Engineer: The target is the DUF4142 domain-containing protein from Blastopirellula marina, and the binder is a small designed protein.
Target sequence: MLSIRSLTGLALSAILLVTMSGCGPSPGAEYAVKTLEITHRIPGSVQGWGMVLDPWFKGGQVNLEDLARTKTMGNESMKQIRDAVYAVEVPSDPKAKEFAELVQGYCDWQVETFIGTLNEVSELAEQENPASLPTLQKASALLQPLEDAEQEWVKKINAQAKKLGLQVK
Starting binder: MTVVERIRALVERFVADPESEAAEFDREVREILAEGEPDDEVLAELREELDEAGDNEAQLYYAYAIRLLRAELRRQRRRGGGGRRRR

Modelled complex:
Amino acid sequence: MLSIRSLTGLALSAILLVTMSGCGPSPGAEYAVKTLEITHRIPGSVQGWGMVLDPWFKGGQVNLEDLARTKTMGNESMKQIRDAVYAVEVPSDPKAKEFAELVQGYCDWQVETFIGTLNEVSELAEQENPASLPTLQKASALLQPLEDAEQEWVKKINAQAKKLGLQVK
Amino acid sequence: MTVVERIRALVERFVADPESEAAEFDREVREILAEGEPDDEVLAELREELDEAGDNEAQLYYAYAIRLLRAELRRQRRRGGGGRRRR
Repeated sequence: MLSIRSLTGLALSAILLVTMSGCGPSPGAEYAVKTLEITHRIPGSVQGWGMVLDPWFKGGQVNLEDLARTKTMGNESMKQIRDAVYAVEVPSDPKAKEFAELVQGYCDWQVETFIGTLNEVSELAEQENPASLPTLQKASALLQPLEDAEQEWVKKINAQAKKLGLQVK
Repeated sequence: MTVVERIRALVERFVADPESEAAEFDREVREILAEGEPDDEVLAELREELDEAGDNEAQLYYAYAIRLLRAELRRQRRRGGGGRRRR
């Protein structure tokens, strides 16, 4: 991530579109609304972490104490968000099951890939503070695929939400 | 050319050349900073250049140049006192 927007904003704009409860009371639509509201916690879980890393990406130093704290908080918060999504009972309706696979998979990707990448970038910052150019290039390359990958998750989730009757913007 | 103008030209050259190497960029930035006697105004200008760069690669080159500039400004403060910080 080469700007604070990329580090902290990947999930913000993509998921807000499905918070609307424009559908009837079907169990599938209710499941989708409930789980998507939980995913709205994702941007906040890493906002502090991204803000702490931002000076490092801009040629300055990272505060290592703040990095350790925000990294721990981000890892724990994202796992809690995934656990909360998995805790919601999946309705028997096939469209709801398909949606559940998508929203659960998105949370798995957040914990395993997105957070994993931020952990790796944080290790680079801990090793070179401030960074050499090759290290900044490596960190950028690690972050580069995350935006497109998240947009693909959101695209699939929004499409399935529409099949459940939710209004998606 | 000013320090900022020389660094901008260097970034543009390195972004345009896919075979460019980090060590070469490092050497050329250090030369520019050694010749130019930079100050805090140069730092502010380079930060603006970084924020306005539309290309991720350009942003990385500016970020690194900023790192080297900050180190140079710290060295100036230790050796000379306030004279170098004035225009």

Analyst: Everything said here about structure or binding is computed, not measured: each effect comes from comparing the interface scores that a structure prediction model gives before and after a change.

Engineer: The first step pairs two substitutions, F25I on the binder's helix 2 and L60Q on its helix 4. The starting binder has no reliably predicted placement on the target, so I can't say what F25 or L60 touches. Assume F25I + L60Q were introduced. Is binding to the target predicted to drop?

Analyst: Yes, it's predicted to drop, so the starting binder remains the current lead. The new pose is just as uncertain, and I25 and Q60 have no contacts I can trust. One inference is that both changes cost the binder greasy surface: isoleucine lacks the aromatic ring, and glutamine is polar. The pair can't show which change matters more.

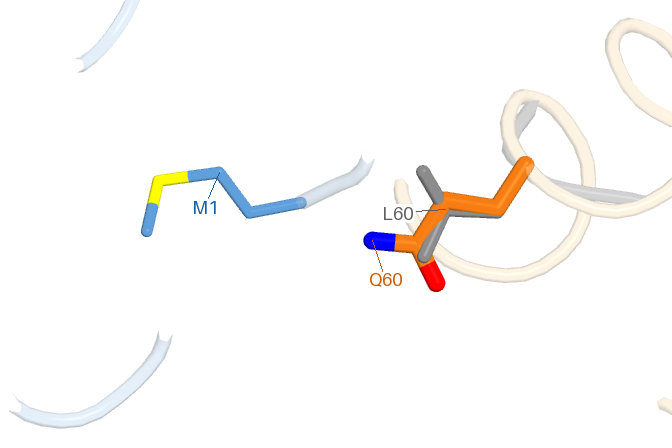
Close-up of L60Q, with the old binder laid onto the new pose, the old side chain gray, the new one orange and the target's M1 blue. Each close-up shows one of several predicted models, with close polar atoms joined by dashes; the description keeps to bonds found in a majority of the models.

Engineer: Now I66V, on helix 4. The contacts of I66 are equally unclear in the current lead. Suppose I66V were introduced into the binder. What would happen to its binding?

Analyst: Probably little change at all, by the predictions, and the lead stays as it was. V66 has no dependable contacts either. Valine is only slightly smaller than isoleucine and just as greasy, which may be why so little shifts.

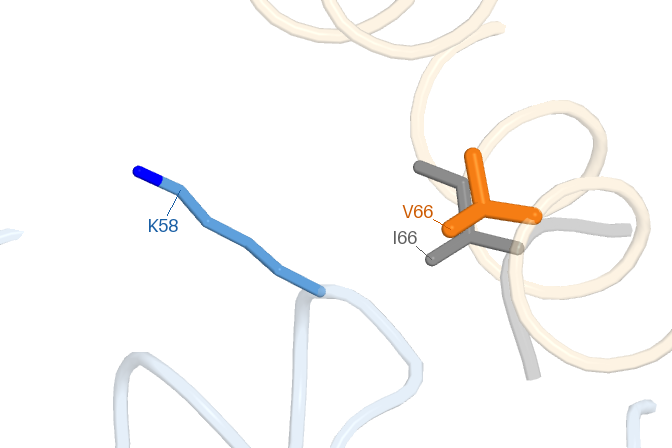
Close-up of I66V, with the target's K58 drawn.

Engineer: Next is N56I, also on helix 4. It trades a polar side chain for a greasy one, and again the old contacts can't be read. Is N56I likely to strengthen binding?

Analyst: No, it probably weakens it, according to the model, and it is not kept. The placement is still unsettled, so no contact explains the loss. Isoleucine can't hydrogen-bond through its side chain as asparagine can, and that may count here.

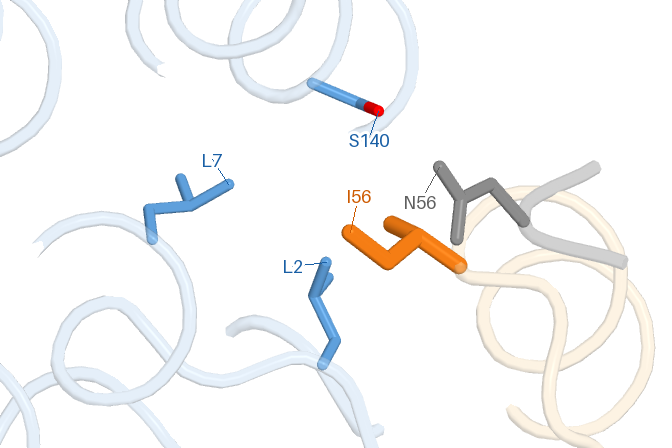
Close-up of N56I, with the target's L2, L7 and S140 drawn.

Engineer: Two substitutions on helix 4 this time, Q59K and A63R. Both add positive charge, and neither Q59 nor A63 has a contact we can rely on. Is binding lost with Q59K + A63R?

Analyst: Yes, binding is predicted to decline, and the lead is unchanged. K59 and R63 can't be placed with confidence. A63R swaps a very small side chain for a long charged one, so crowding is a possible cause, but the pair doesn't separate the two effects.

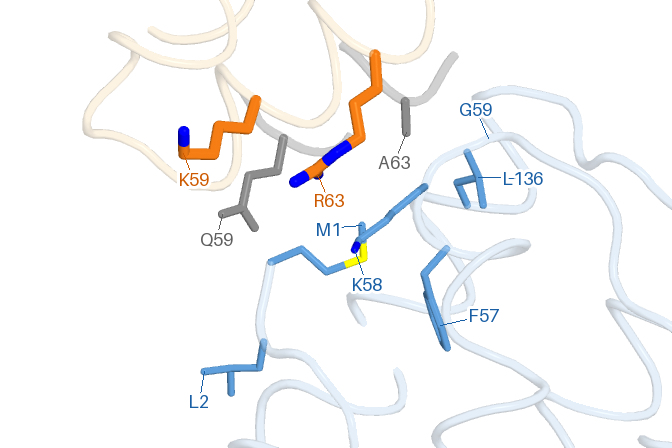
Close-up of Q59K + A63R, with the target's M1, L2, F57, K58, G59 and L136 drawn.

Engineer: A22S is a small change on helix 2, adding a hydroxyl to alanine. What A22 touches is still unknown. Does the A22S variant bind the target more tightly than the current lead does?

Analyst: No, less tightly, as predicted, so alanine stays. S22 gains no trustworthy contact. The two side chains are close in size, so the added polarity is the likelier problem, though that is only an inference.

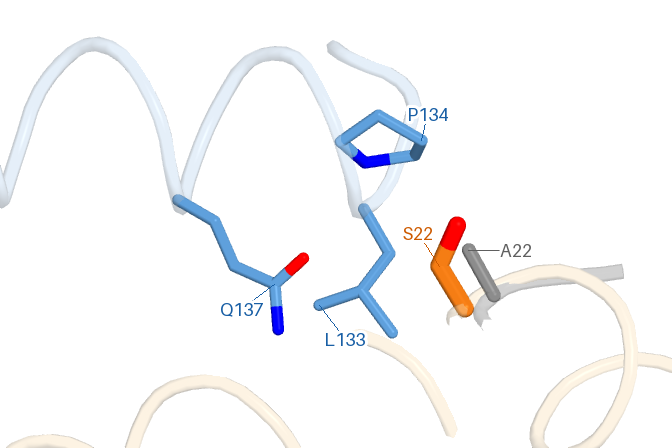
Close-up of A22S, with the target's L133, P134 and Q137 drawn.

Engineer: E57T, on helix 4, removes a negative charge. E57 has no known partner on the target. Assume E57T were introduced. Is binding to the target predicted to drop?

Analyst: Yes, predicted to drop, and E57 is retained. Nothing in the contacts accounts for it, because T57 can't be placed reliably either. Losing the charge is the obvious chemical difference, but how it would act is unclear.

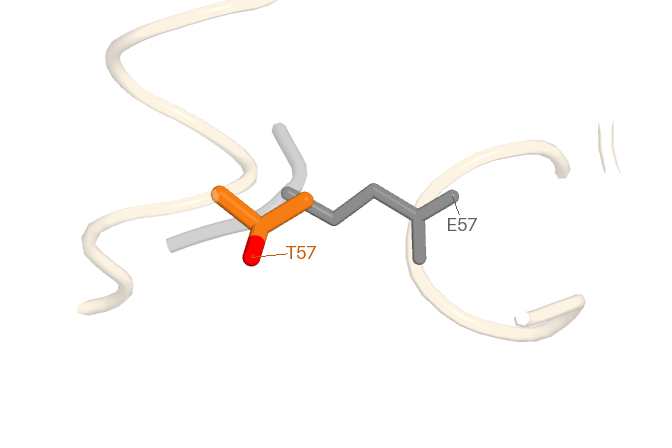
Close-up of E57T, where no target residue is close enough to be drawn.

Engineer: Position 59 again, now alone: Q59N, which keeps the same amide group on a shorter side chain. The contacts of Q59 remain undefined. Suppose Q59N were introduced. What would happen to binding?

Analyst: It would probably weaken, the model suggests, and the lead keeps Q59. N59 has no clear contacts. As the chemical group is unchanged, the shorter reach is a reasonable suspect, no more than that.

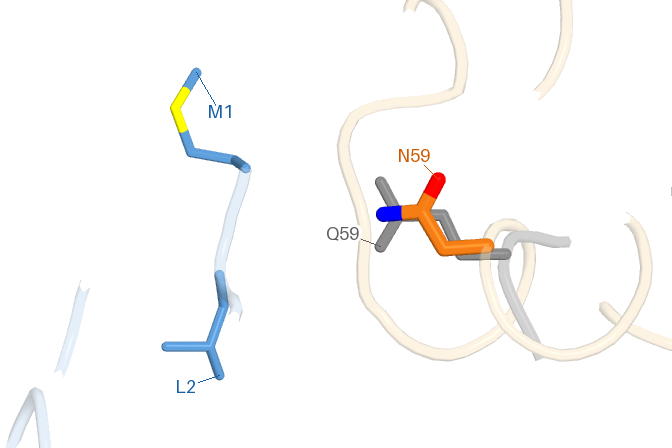
Close-up of Q59N, with the target's M1 and L2 drawn.

Engineer: Another pair: D51Y on helix 3 with A63R on helix 4. Neither D51 nor A63 has a readable contact in the current lead. Is D51Y + A63R likely to strengthen binding?

Analyst: No, it probably weakens it, again as a prediction, and neither change is carried forward. Y51 and R63 are no better placed than the residues they replace. Together they remove a negative charge, add a positive one and add bulk. Any of these could hurt, and the pair doesn't say which.

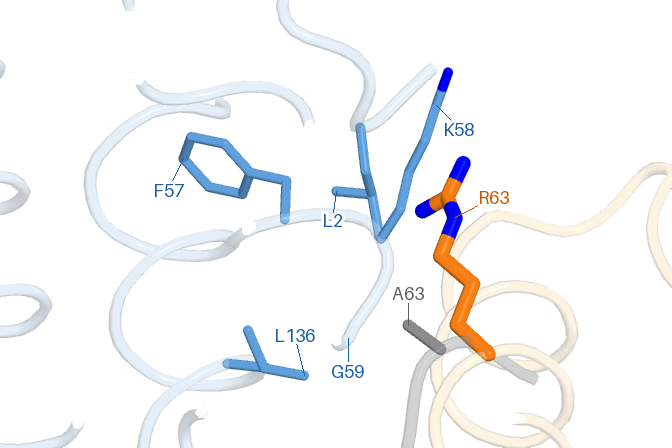
Close-up of A63R from this pair, with the target's L2, F57, K58, G59 and L136 drawn.

Engineer: Q59R puts a long, positively charged side chain at position 59 of helix 4, with nothing else altered. What Q59 touches is still not known. Is binding lost with Q59R?

Analyst: No, it's gained, and the predicted gain is large. Q59R becomes the current lead. The model now gives a placement clear enough to read contacts, yet R59 itself holds no lasting contact with the target. The contacts therefore don't explain the gain; a general effect of the added charge is possible.

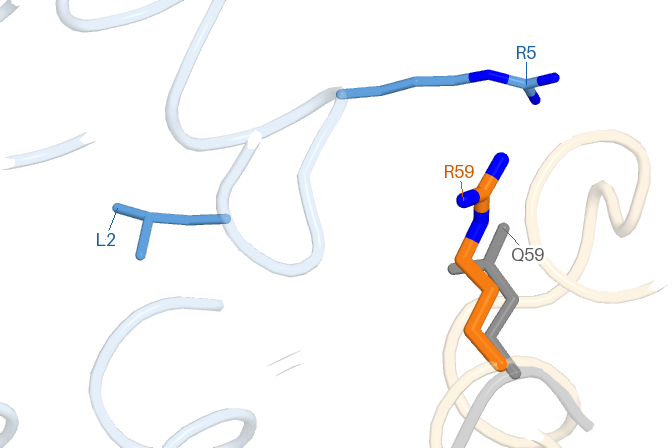
Close-up of Q59R, with the target's L2 and R5 drawn.

Engineer: With contacts now readable, A63 on helix 4 is seen to pack against the target's K58. A63H would put a larger, polar ring there. Does the A63H variant bind the target more tightly than the current lead does?

Analyst: No, far less tightly, by prediction, and A63 stays. The confident placement disappears, so H63 has no contacts to report. The likely reason is size: the spot beside K58 suits alanine and may not have room for a ring.

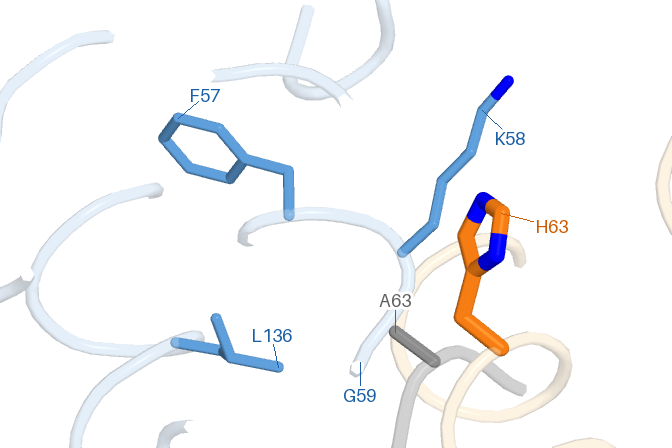
Close-up of A63H, with the target's F57, K58, G59 and L136 drawn.

Engineer: The next step joins R47L on helix 3 and L69V on helix 4. In the current lead, neither R47 nor L69 keeps a steady contact with the target. Assume R47L + L69V were introduced. Is binding predicted to drop?

Analyst: No, it's predicted to rise, and clearly so. Both substitutions enter the current lead. L47 now makes light contact with the target's K58, while V69 still has no lasting contact. Elsewhere, the side chain of the binder's R67 gains a hydrogen bond to the backbone of the target's P130. Removing R47's positive charge near K58 may help, but the credit can't be divided between the two changes.

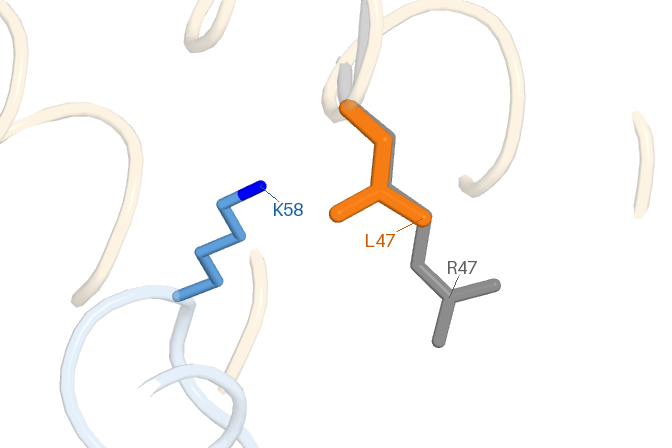
Close-up of R47L, with the target's K58 drawn.

Engineer: Back to position 56 with N56T. In the lead, N56 packs against the target's L2 and hydrogen-bonds to its S140. Suppose N56T were introduced. What would happen to binding?

Analyst: Probably little change at all, in the model's view, and N56 stays. T56 makes only slight contact with M1, L2 and S140, and the hydrogen bond is gone. Threonine is also small and polar, which may be enough to hold this spot.

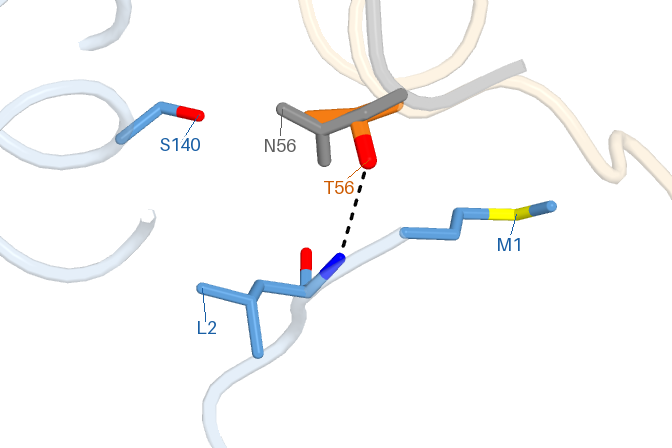
Close-up of N56T, with the target's M1, L2 and S140 drawn.

Engineer: E19D sits in a binder loop and shortens an acidic side chain. E19 has no steady contact with the target. Is E19D likely to strengthen binding?

Analyst: No, it's probably neutral, going by the predictions, and the lead doesn't change. D19 has no steady contact either. The charge is kept and the position lies away from the interface, so a flat result is unsurprising.

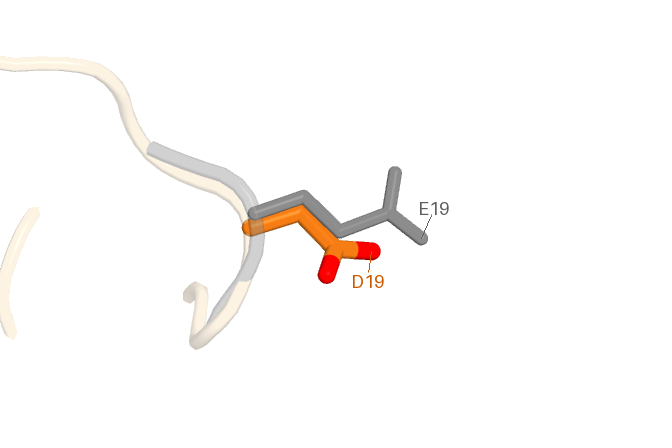
Close-up of E19D, where no target residue is close enough to be drawn.

Engineer: L60H returns to position 60 on helix 4. L60 packs against L136, Q137 and S140 of the target. Is binding lost with L60H?

Analyst: Yes, binding is predicted to decline, and by a wide margin, so leucine stays. H60 still packs against L136 and Q137 but no longer against S140, and the neighboring N56 loses its hydrogen bond to S140. A polar ring is probably a poorer match than leucine for greasy L136.

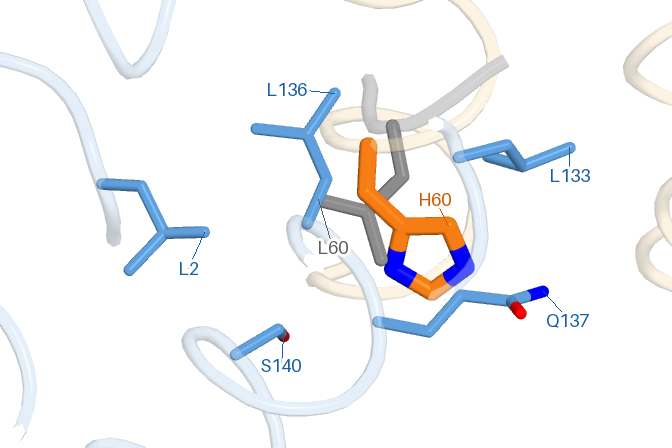
Close-up of L60H, with the target's L2, L133, L136, Q137 and S140 drawn.

Engineer: R70L, near the end of helix 4, replaces a charged side chain with a greasy one. R70 makes only slight contact with the target's G59 and G60. Does the R70L variant bind the target more tightly than the current lead does?

Analyst: No, much less tightly, the model predicts, and R70 is kept. The confident placement is lost, so L70 shows no contacts. Such light contacts don't explain so large a drop. The lost positive charge may matter, but that is a guess from chemistry.

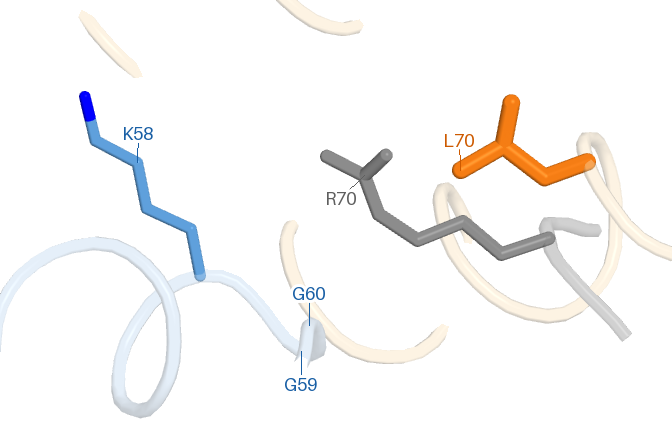
Close-up of R70L, with the target's K58, G59 and G60 drawn.

Engineer: Y64F, on helix 4, removes only a hydroxyl. Y64 packs against the target's S132 and L133. Assume Y64F were introduced. Is binding predicted to drop?

Analyst: Yes, predicted to drop, and tyrosine stays. F64 packs against the same two residues, so the ring's contacts survive. What disappears is R67's hydrogen bond to the backbone of P130. The hydroxyl seems to be worth something here, though the contacts don't show how.

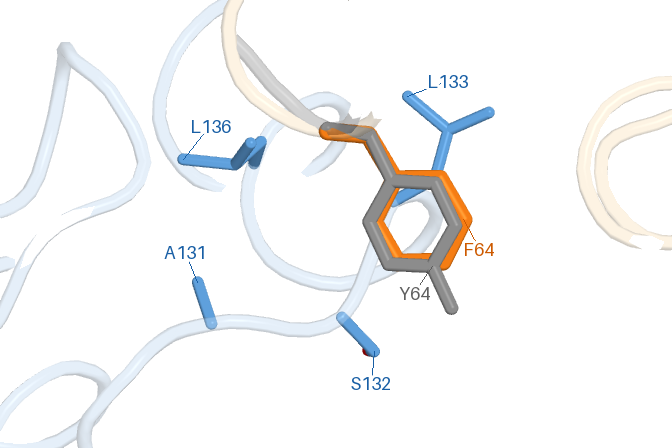
Close-up of Y64F, with the target's A131, S132, L133 and L136 drawn.

Engineer: R59K keeps the positive charge at position 59 but changes the group carrying it. R59 has no steady contact with the target. Suppose R59K were introduced. What would happen to binding?

Analyst: Probably little change at all, as computed, and R59 stays in the lead. K59 has no steady contact either. Nearby, N56 exchanges its hydrogen bond to S140 for one to the backbone of the target's M1. The shared positive charge may be why the two perform alike.

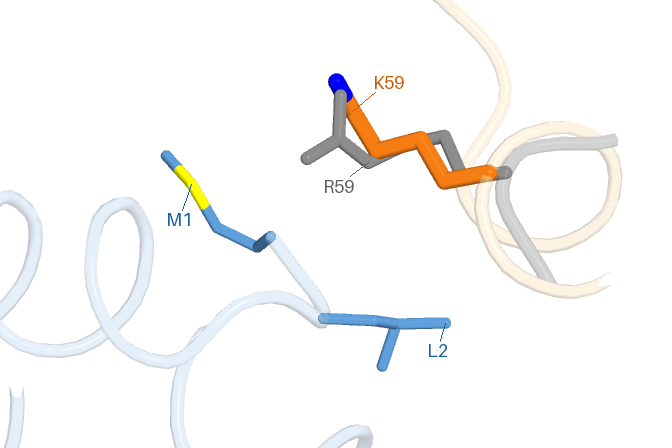
Close-up of R59K, with the target's M1 and L2 drawn.

Engineer: R67S, on helix 4, swaps a long charged side chain for a tiny polar one. R67 packs against the target's G59, P130 and A131, and its side chain hydrogen-bonds to the backbone of P130 and A131. Is R67S likely to strengthen binding?

Analyst: Yes, likely, with a clear predicted gain, and R67S joins the current lead. S67 packs against G59 alone, so the binder improves while losing contacts, and the contacts can't explain that. Arginine's size or charge may have carried a cost that its hydrogen bonds didn't repay.

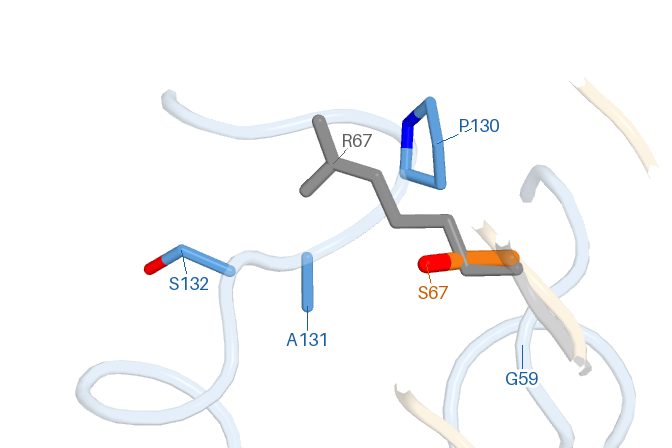
Close-up of R67S, with the target's G59, P130, A131 and S132 drawn.

Engineer: Which design stands as the overall best?

Analyst: The one carrying Q59R + R47L + L69V + R67S, predicted to bind far better than the starting binder, with a confident computed placement.
Best design: MTVVERIRALVERFVADPESEAAEFDREVREILAEGEPDDEVLAELLEELDEAGDNEARLYYAYAISLVRAELRRQRRRGGGGRRRR

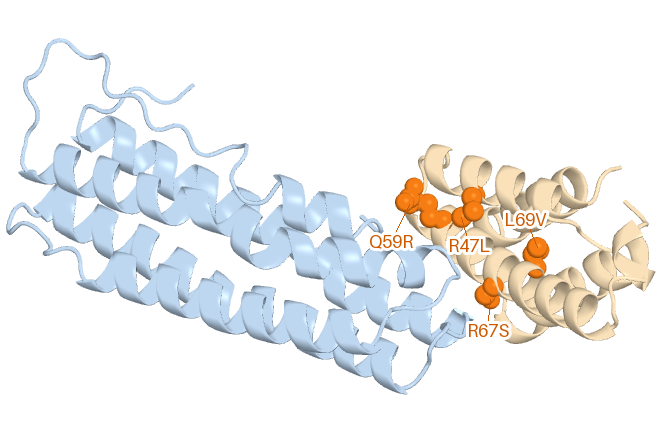
The whole final complex, with the target pale blue, the binder pale orange and the side chains that differ from the start shown as orange spheres.

Engineer: So what does this target want from a binder?

Analyst: The predictions favor a helix 4 that carries most of the interface, supported by helices 2 and 3. Position 60 should be greasy: L60 packs against L136, Q137 and S140, and histidine there costs a lot. Position 64 favors tyrosine over phenylalanine, beside S132 and L133. Position 63 should stay small next to K58; histidine fares badly, and arginine appears only in pairs that lose.

Engineer: And the polar and charged positions?

Analyst: Position 56 favors a small polar residue, asparagine or threonine, over isoleucine. Position 59 does well with arginine or lysine, though neither makes a steady contact. R70 is worth keeping, while position 67 does better with serine than arginine, so positive charge isn't welcome everywhere. On helix 3, D51 forms a salt bridge with K58, which argues for an acid there, but its replacement was tried only alongside A63R.

Engineer: What about helix 2?

Analyst: A22 packs against L133 and P134, and the model prefers it to serine. F25 packs against L133 and is a sensible residue to keep, though it was changed only together with L60. Above all, avoid polar replacements at the greasy contacts and bulk beside K58.